Mutating a minibinder against a PemK/MazF family toxin

The target was a PemK/MazF family toxin of a type II toxin-antitoxin system from Silvanigrellales.

Target sequence: MKQWEIWKMNLDMDMESQTEIQMSEENFDFNYCIIITGQSFLDAFHAPTILPISTNFRESYSVVSIEESKSVGLFCESFIICDQILTVQKDVFIKKIGIVPEHLRSKIQNKIFNYLNE

Starting binder sequence: SVLVRLARMTEEELLELVAILSQDPEFDYRIQRAKKAAAEIGASREEELQAFRIVIRQWMQISPEGLRKAQEFVKRKENQ

Predicted structure:
């Protein structure tokens, strides 16, 4: 696992509470995320901190658009949600699907910084 | 609602809606990019169809005409 990788997550811990209504709305997302934890902390086996990826079009200060391509592993334009900073257990990760392009990384870091700093 | 029906469409119904919406060159461009990405990734057919549902949902959020056509399609299928 490396910083800036894009991963599919297993979010089935609430499967019994996942009703038909939740399924229909959540079926529109692939449950992807990006790894933002620095590499030295990942190598020291810290629990990863991630940002979720949404496929819903959103107008938000804290969103970075990411286009579909083979290298990112995405099928359509998607949105990195930079204000939903989550630390998760490593066992929720299913597979790596891609990596965040270099040219977006500073923009994502700036969105995180601006969200956390007045 | 259109979103619930979109999630439940059979492959045949979904592809029919894709064809209707693809009359708009911008929608066609978006769907062709999704097809290309799916092929390059080696996605399953189900993953590709899910990508089409997502592209349609995004299109309905930015195109009033796209929303109207999707609503009309769903209404016609309910009346069959």

All structures and outcomes were computed rather than measured, with each effect judged by comparing predicted interfaces.

1. Changing the binder's arginine 57 to proline was predicted to impair its engagement with the target severely. From helix 4, the arginine had rested against the target's Phe28 and hydrogen-bonded to that residue's backbone and to Thr55. The mutant could not be placed reliably on the target. Proline lacks a backbone amide hydrogen, so it probably disturbed the helix as well as removing these contacts. The starting design remained the running best.

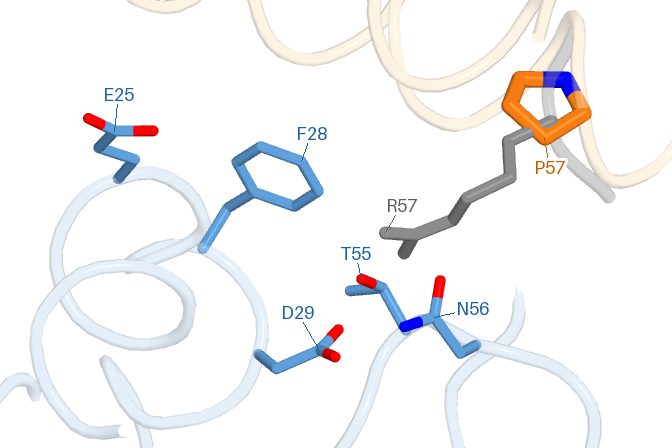
Arginine 57 to proline, with the old side chain in gray, the new one in orange and target residues, including Phe28, Asp29 and Thr55, in blue. Each close-up shows one of several predicted models, with close polar atoms joined by dashes; a bond that most other predictions lack is treated as absent in the text.

2. Leucine 3 to phenylalanine, in helix 1, was roughly neutral for predicted binding. The leucine had only grazed the target's Phe28, and the larger ring found no lasting partner. The binder's Leu6 and Ala7 lost contact with Phe28, and its Gln50 with target Phe30, while its Val55 settled against target Cys76. The mutation was not kept.

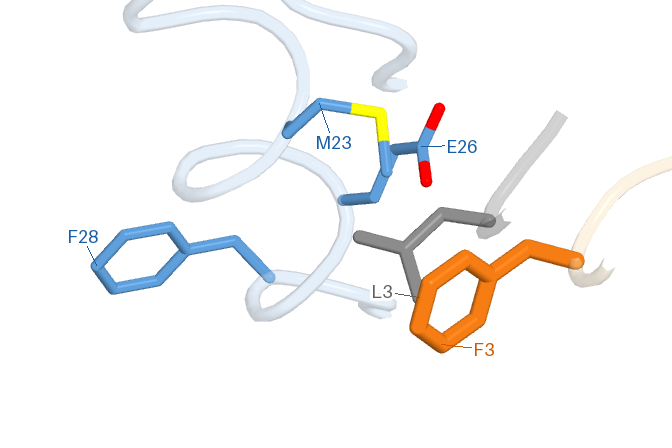
Leucine 3 to phenylalanine, with target Met23, Glu26 and Phe28.

3. Against the running best, arginine 57 to asparagine was predicted to leave binding about unchanged. The shorter side chain gave up the hydrogen bonds to the target's Phe28 and Thr55, but still lay against Phe28 and bonded to Asn56 instead. Arginine stayed, though it was evidently replaceable, which suggested that proline had fared badly because of its effect on the backbone.

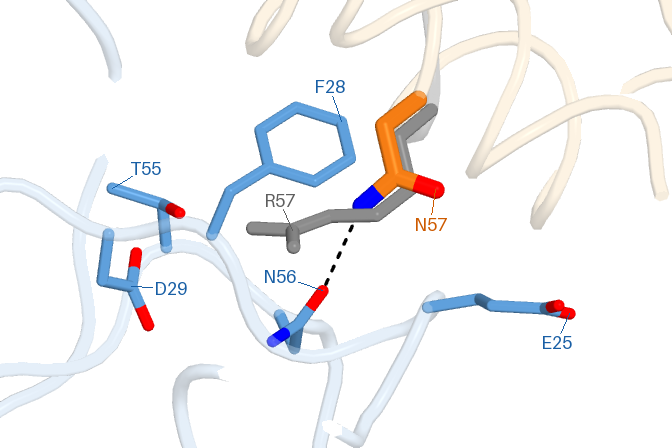
Arginine 57 to asparagine, with target Phe28, Thr55 and Asn56.

4. Leucine 6 to alanine together with valine 55 to glutamate produced far weaker predicted binding. Leu6 in helix 1 had leaned on the target's Phe28, while Val55 in helix 4 had just brushed its Cys76. The mutant had no dependable bound arrangement and was dropped. Less nonpolar cover for Phe28 or a charge in a partly buried spot could each have been responsible, but neither mutation was tried alone.

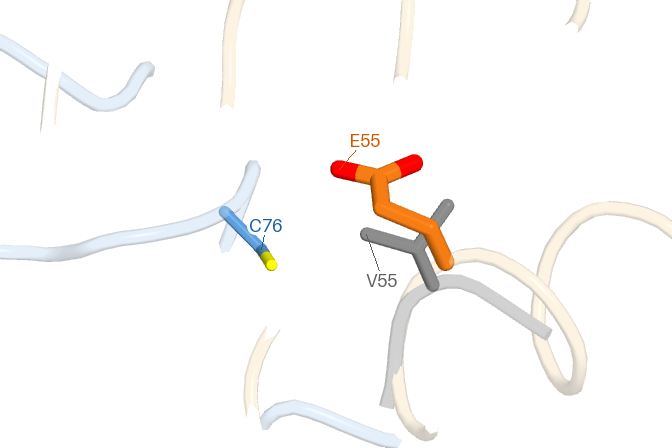
Valine 55 to glutamate, with target Cys76.

5. When the binder took on isoleucine 54 to glutamine, its modelled engagement was greatly impaired. This helix 4 isoleucine had nestled among the target's Phe28, Phe30, Thr55 and Cys76, and with glutamine no convincing complex emerged. A polar amide was probably a poor match for this largely nonpolar patch, where it would shed water with little in return.

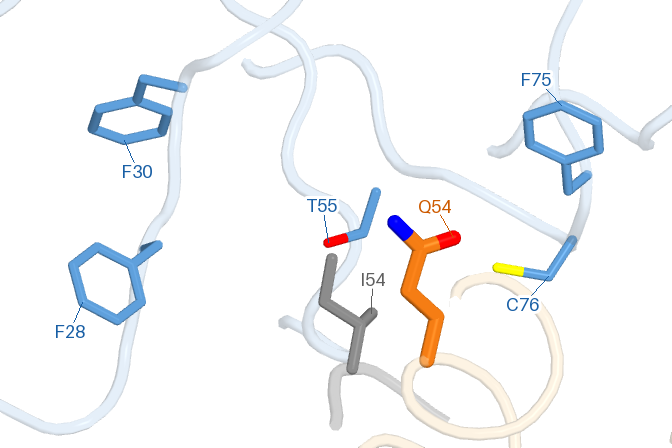
Isoleucine 54 to glutamine, with target Phe28, Phe30, Thr55 and Cys76.

6. Isoleucine 54 to arginine strongly hindered predicted binding. The binder's position on the target again became uncertain. Arginine is long and charged, and burying it beside the target's Phe28 and Phe30 would be expected to cause both crowding and a costly loss of hydration. Ile54 stayed.

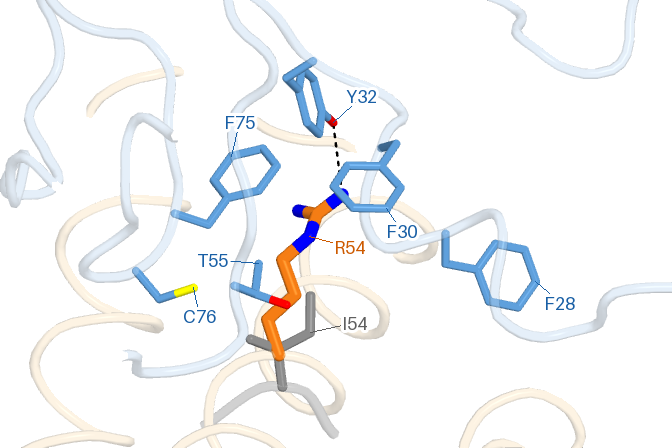
Isoleucine 54 to arginine, with target Phe28, Phe30, Tyr32 and Thr55.

7. Compared with the running best, isoleucine 41 to glutamine was predicted to make a better binder. In helix 3, the isoleucine had lain against the target's Gly73 and Phe75. Glutamine preserved those contacts and added hydrogen bonds to the backbone of Ser69 and Leu74 in the same target loop. Loops often leave backbone groups free to pair with an amide, which plausibly explained the gain. This mutant became the running best.

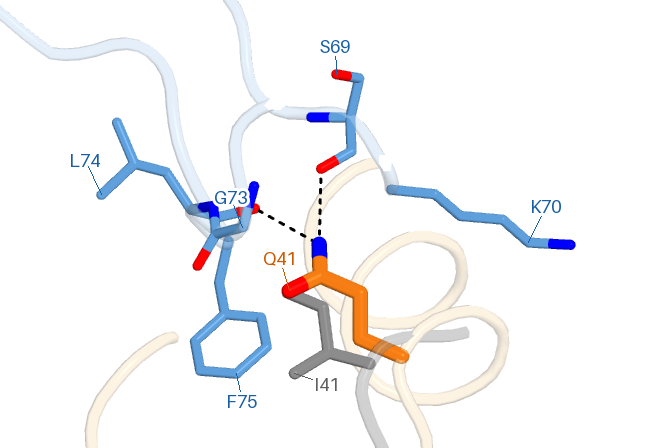
Isoleucine 41 to glutamine, with target Ser69, Gly73, Leu74 and Phe75.

8. Glutamate 40 to glutamine with glutamine 58 to methionine gave weaker computed binding. Position 40, in helix 3, skimmed the target's Lys70 both before and after. In helix 4, Gln58 had hydrogen-bonded to the backbone of target Thr55 and Glu77, whereas methionine made only glancing contact with them and Phe79. The binder's Gln41 also lost its bond to target Ser69. The missing hydrogen bonds were a likely cause, although the mutations were not separated. Neither was kept.

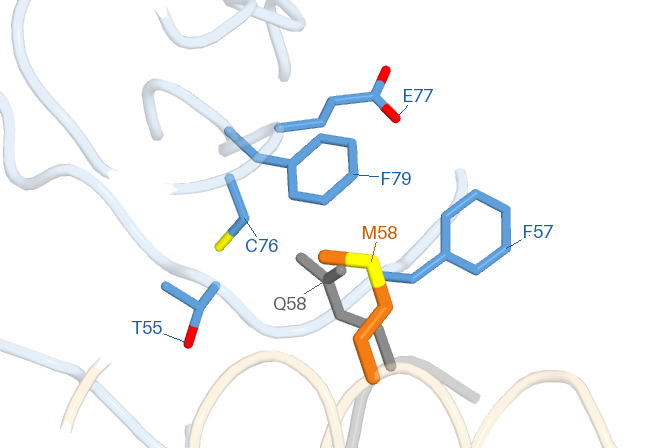
Glutamine 58 to methionine, with target Thr55, Glu77 and Phe79.

9. With alanine 34 to threonine and alanine 38 to valine, the binder's predicted engagement was enhanced. Both helix 3 alanines had scarcely reached the target's Phe75. Thr34 now hydrogen-bonded to its backbone and Val38 pressed against it, so the modestly larger side chains appeared to fill spare room. The gain belonged to the pair, and both joined Gln41 in the running best.

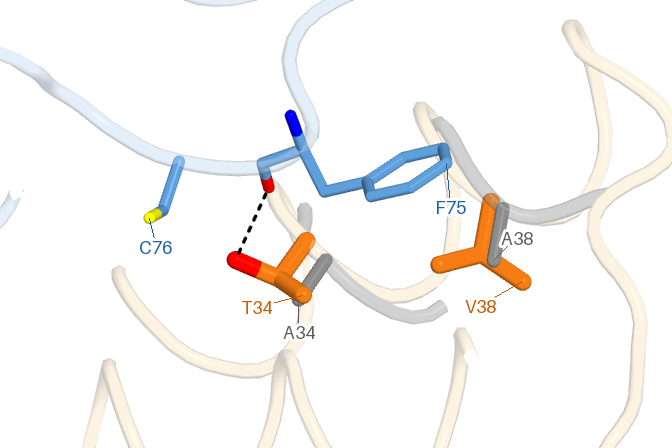
Alanine 34 to threonine and alanine 38 to valine, with target Phe75 and Cys76.

10. Glutamine 50 to phenylalanine, in helix 4, helped predicted binding. The glutamine had sat against the target's Phe28 and Phe30, and the ring kept both neighbours while extending to Asp29. A broad nonpolar face probably suited this aromatic stretch of loop better than an amide did. Phe50 was carried into the running best.

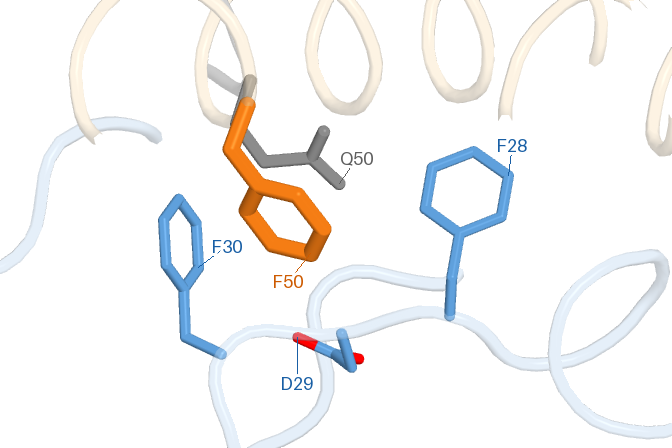
Glutamine 50 to phenylalanine, with target Phe28, Asp29 and Phe30.

11. Against that new running best, phenylalanine 50 to leucine was predicted to leave binding much the same. Leucine still met the target's Phe28 and Phe30 but no longer Asp29, which also lost its salt bridge to the binder's Arg57. Meanwhile the binder's Glu47 gained contact with target Phe30. Nonpolar bulk therefore seemed to matter more here than aromaticity. Phe50 was retained.

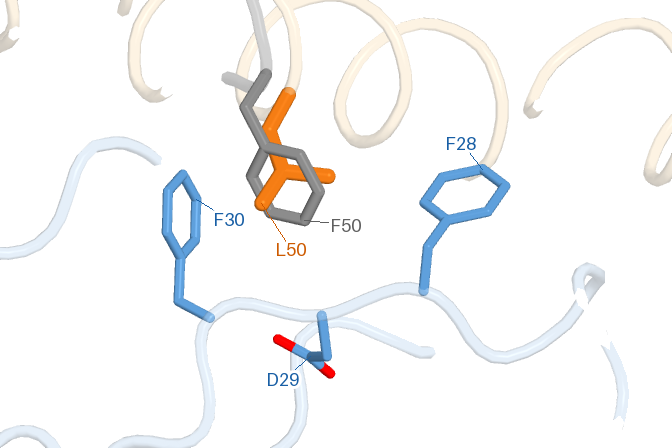
Phenylalanine 50 to leucine, with target Phe28, Asp29 and Phe30.

12. Alanine 37 to tryptophan produced much weaker modelled binding. The small helix 3 side chain had fitted against the target's Glu68 and Phe75, and the mutant yielded no trustworthy placement. Where a methyl group already reached the target, there was probably no room for an indole ring. Ala37 stayed.

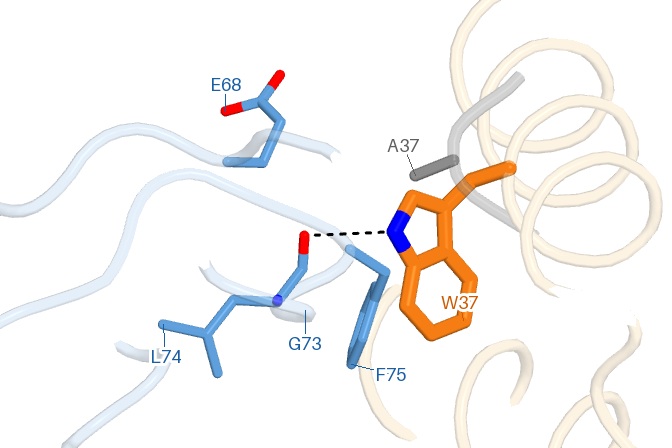
Alanine 37 to tryptophan, with target Glu68, Gly73, Leu74 and Phe75.

13. On changing arginine 53 to lysine, the binder's expected engagement was essentially preserved. Both side chains lay along the target's Phe28 from helix 4, consistent with their similar long stems and positive tips. Nearby, the binder's Arg57 traded its salt bridge with target Asp29 for a hydrogen bond to the backbone of Thr55. The running best kept Arg53.

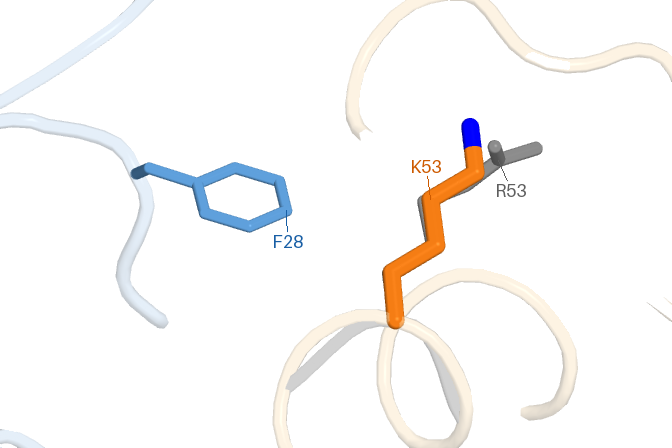
Arginine 53 to lysine, with target Phe28.

14. Isoleucine 54 to phenylalanine greatly hindered computed binding. The ring kept contact with the target's Thr55 but met Gln22 and Met23 in place of Phe28 and Phe30. The whole binder shifted, taking its Leu6, Ala7 and Phe50 off target Phe28, and new contacts with target Thr19 and Glu20 did not compensate. Alongside the glutamine and arginine mutants, this suggested that position 54 needed a compact shape as well as nonpolar character. Isoleucine again stayed.

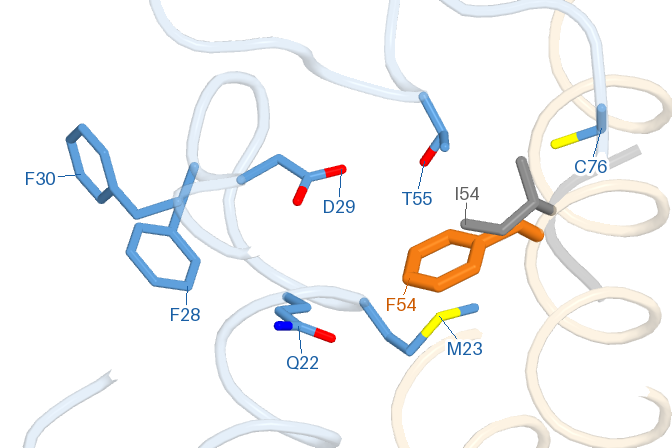
Isoleucine 54 to phenylalanine, with target Gln22, Met23, Phe28, Phe30 and Thr55.

15. Relative to the running best, threonine 34 to valine plus valine 38 to isoleucine was predicted to make a far poorer binder. Without a hydroxyl, Val34 lost the hydrogen bond to the backbone of target Phe75, while Ile38 still rested on that residue. The binder moved, its Leu6 and Ala7 leaving target Phe28 and its Arg33 losing a salt bridge to target Glu67. The lost bond, the added bulk or both could have been responsible, and the pair was discarded.

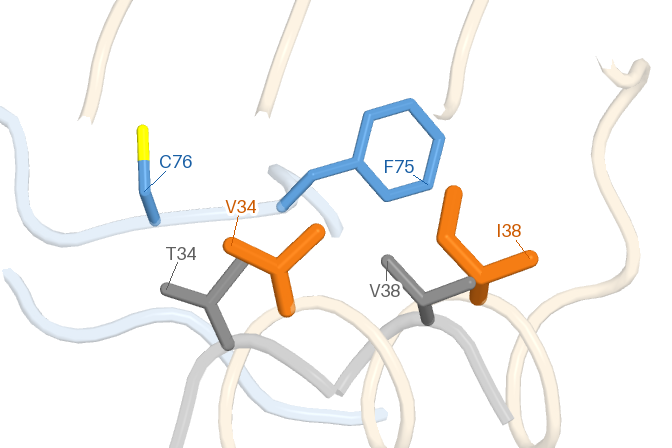
Threonine 34 to valine and valine 38 to isoleucine, with target Phe75 and Cys76.

16. Arginine 30 to histidine with phenylalanine 50 to lysine resulted in far weaker predicted binding. Arg30 in helix 3 had lightly touched the target's Phe57 and Glu77, and histidine held no consistent contact. Lys50 merely skirted target Phe28, giving up the ring's fit along Phe28, Asp29 and Phe30, and the binder's Leu6 and Ala7 came away from Phe28 too. A charge beside the aromatic patch was the likelier cause, but it was not tested alone. Neither mutation was kept.

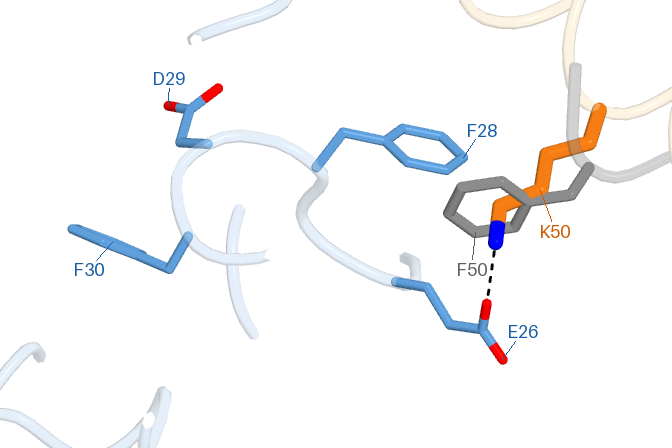
Phenylalanine 50 to lysine, with target Glu26, Phe28, Asp29 and Phe30.

The best design overall was mutant 10, which carried alanine 34 to threonine, alanine 38 to valine, isoleucine 41 to glutamine and glutamine 50 to phenylalanine. It was predicted to bind far better than the start, and its interface was modelled with confidence.

Final binder sequence: SVLVRLARMTEEELLELVAILSQDPEFDYRIQRTKKAVAEQGASREEELFAFRIVIRQWMQISPEGLRKAQEFVKRKENQ

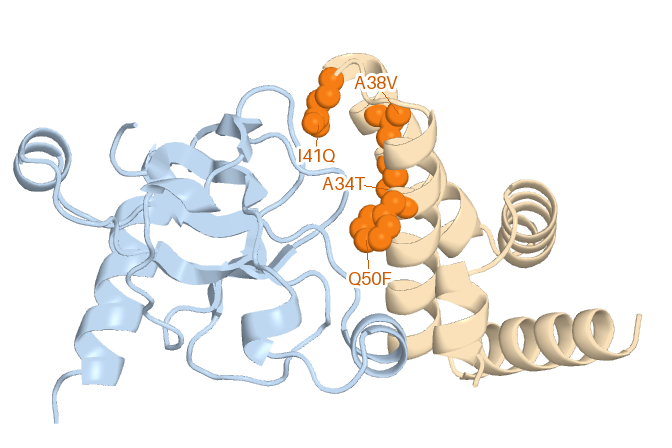
The final complex, with the target in pale blue, the binder in pale orange and the side chains that differ from the start as orange spheres.

The predictions favored a binder that covered the phenylalanines in the target's loops and hydrogen-bonded to the backbone around them. At target Phe28 and Phe30, this meant isoleucine at binder position 54 and a sizeable nonpolar residue, phenylalanine or leucine, at 50. Around target Phe75, it meant a small alanine at binder position 37, threonine at 34 paired with valine at 38, and a glutamine at 41 able to reach the loop backbone. The binder's Gln58 also appeared worth keeping for its bonds to the backbone of target Thr55 and Glu77.

There was more latitude at binder positions 3, 53 and 57, which accepted phenylalanine, lysine and asparagine respectively. The predictions disfavored polar, charged or bulkier residues at 54, tryptophan at 37 and proline at 57. On the less certain evidence of paired mutations, they also argued against a charge at 50 or 55, trimming Leu6, enlarging Val38 and removing the hydrogen-bonding groups at 34 and 58.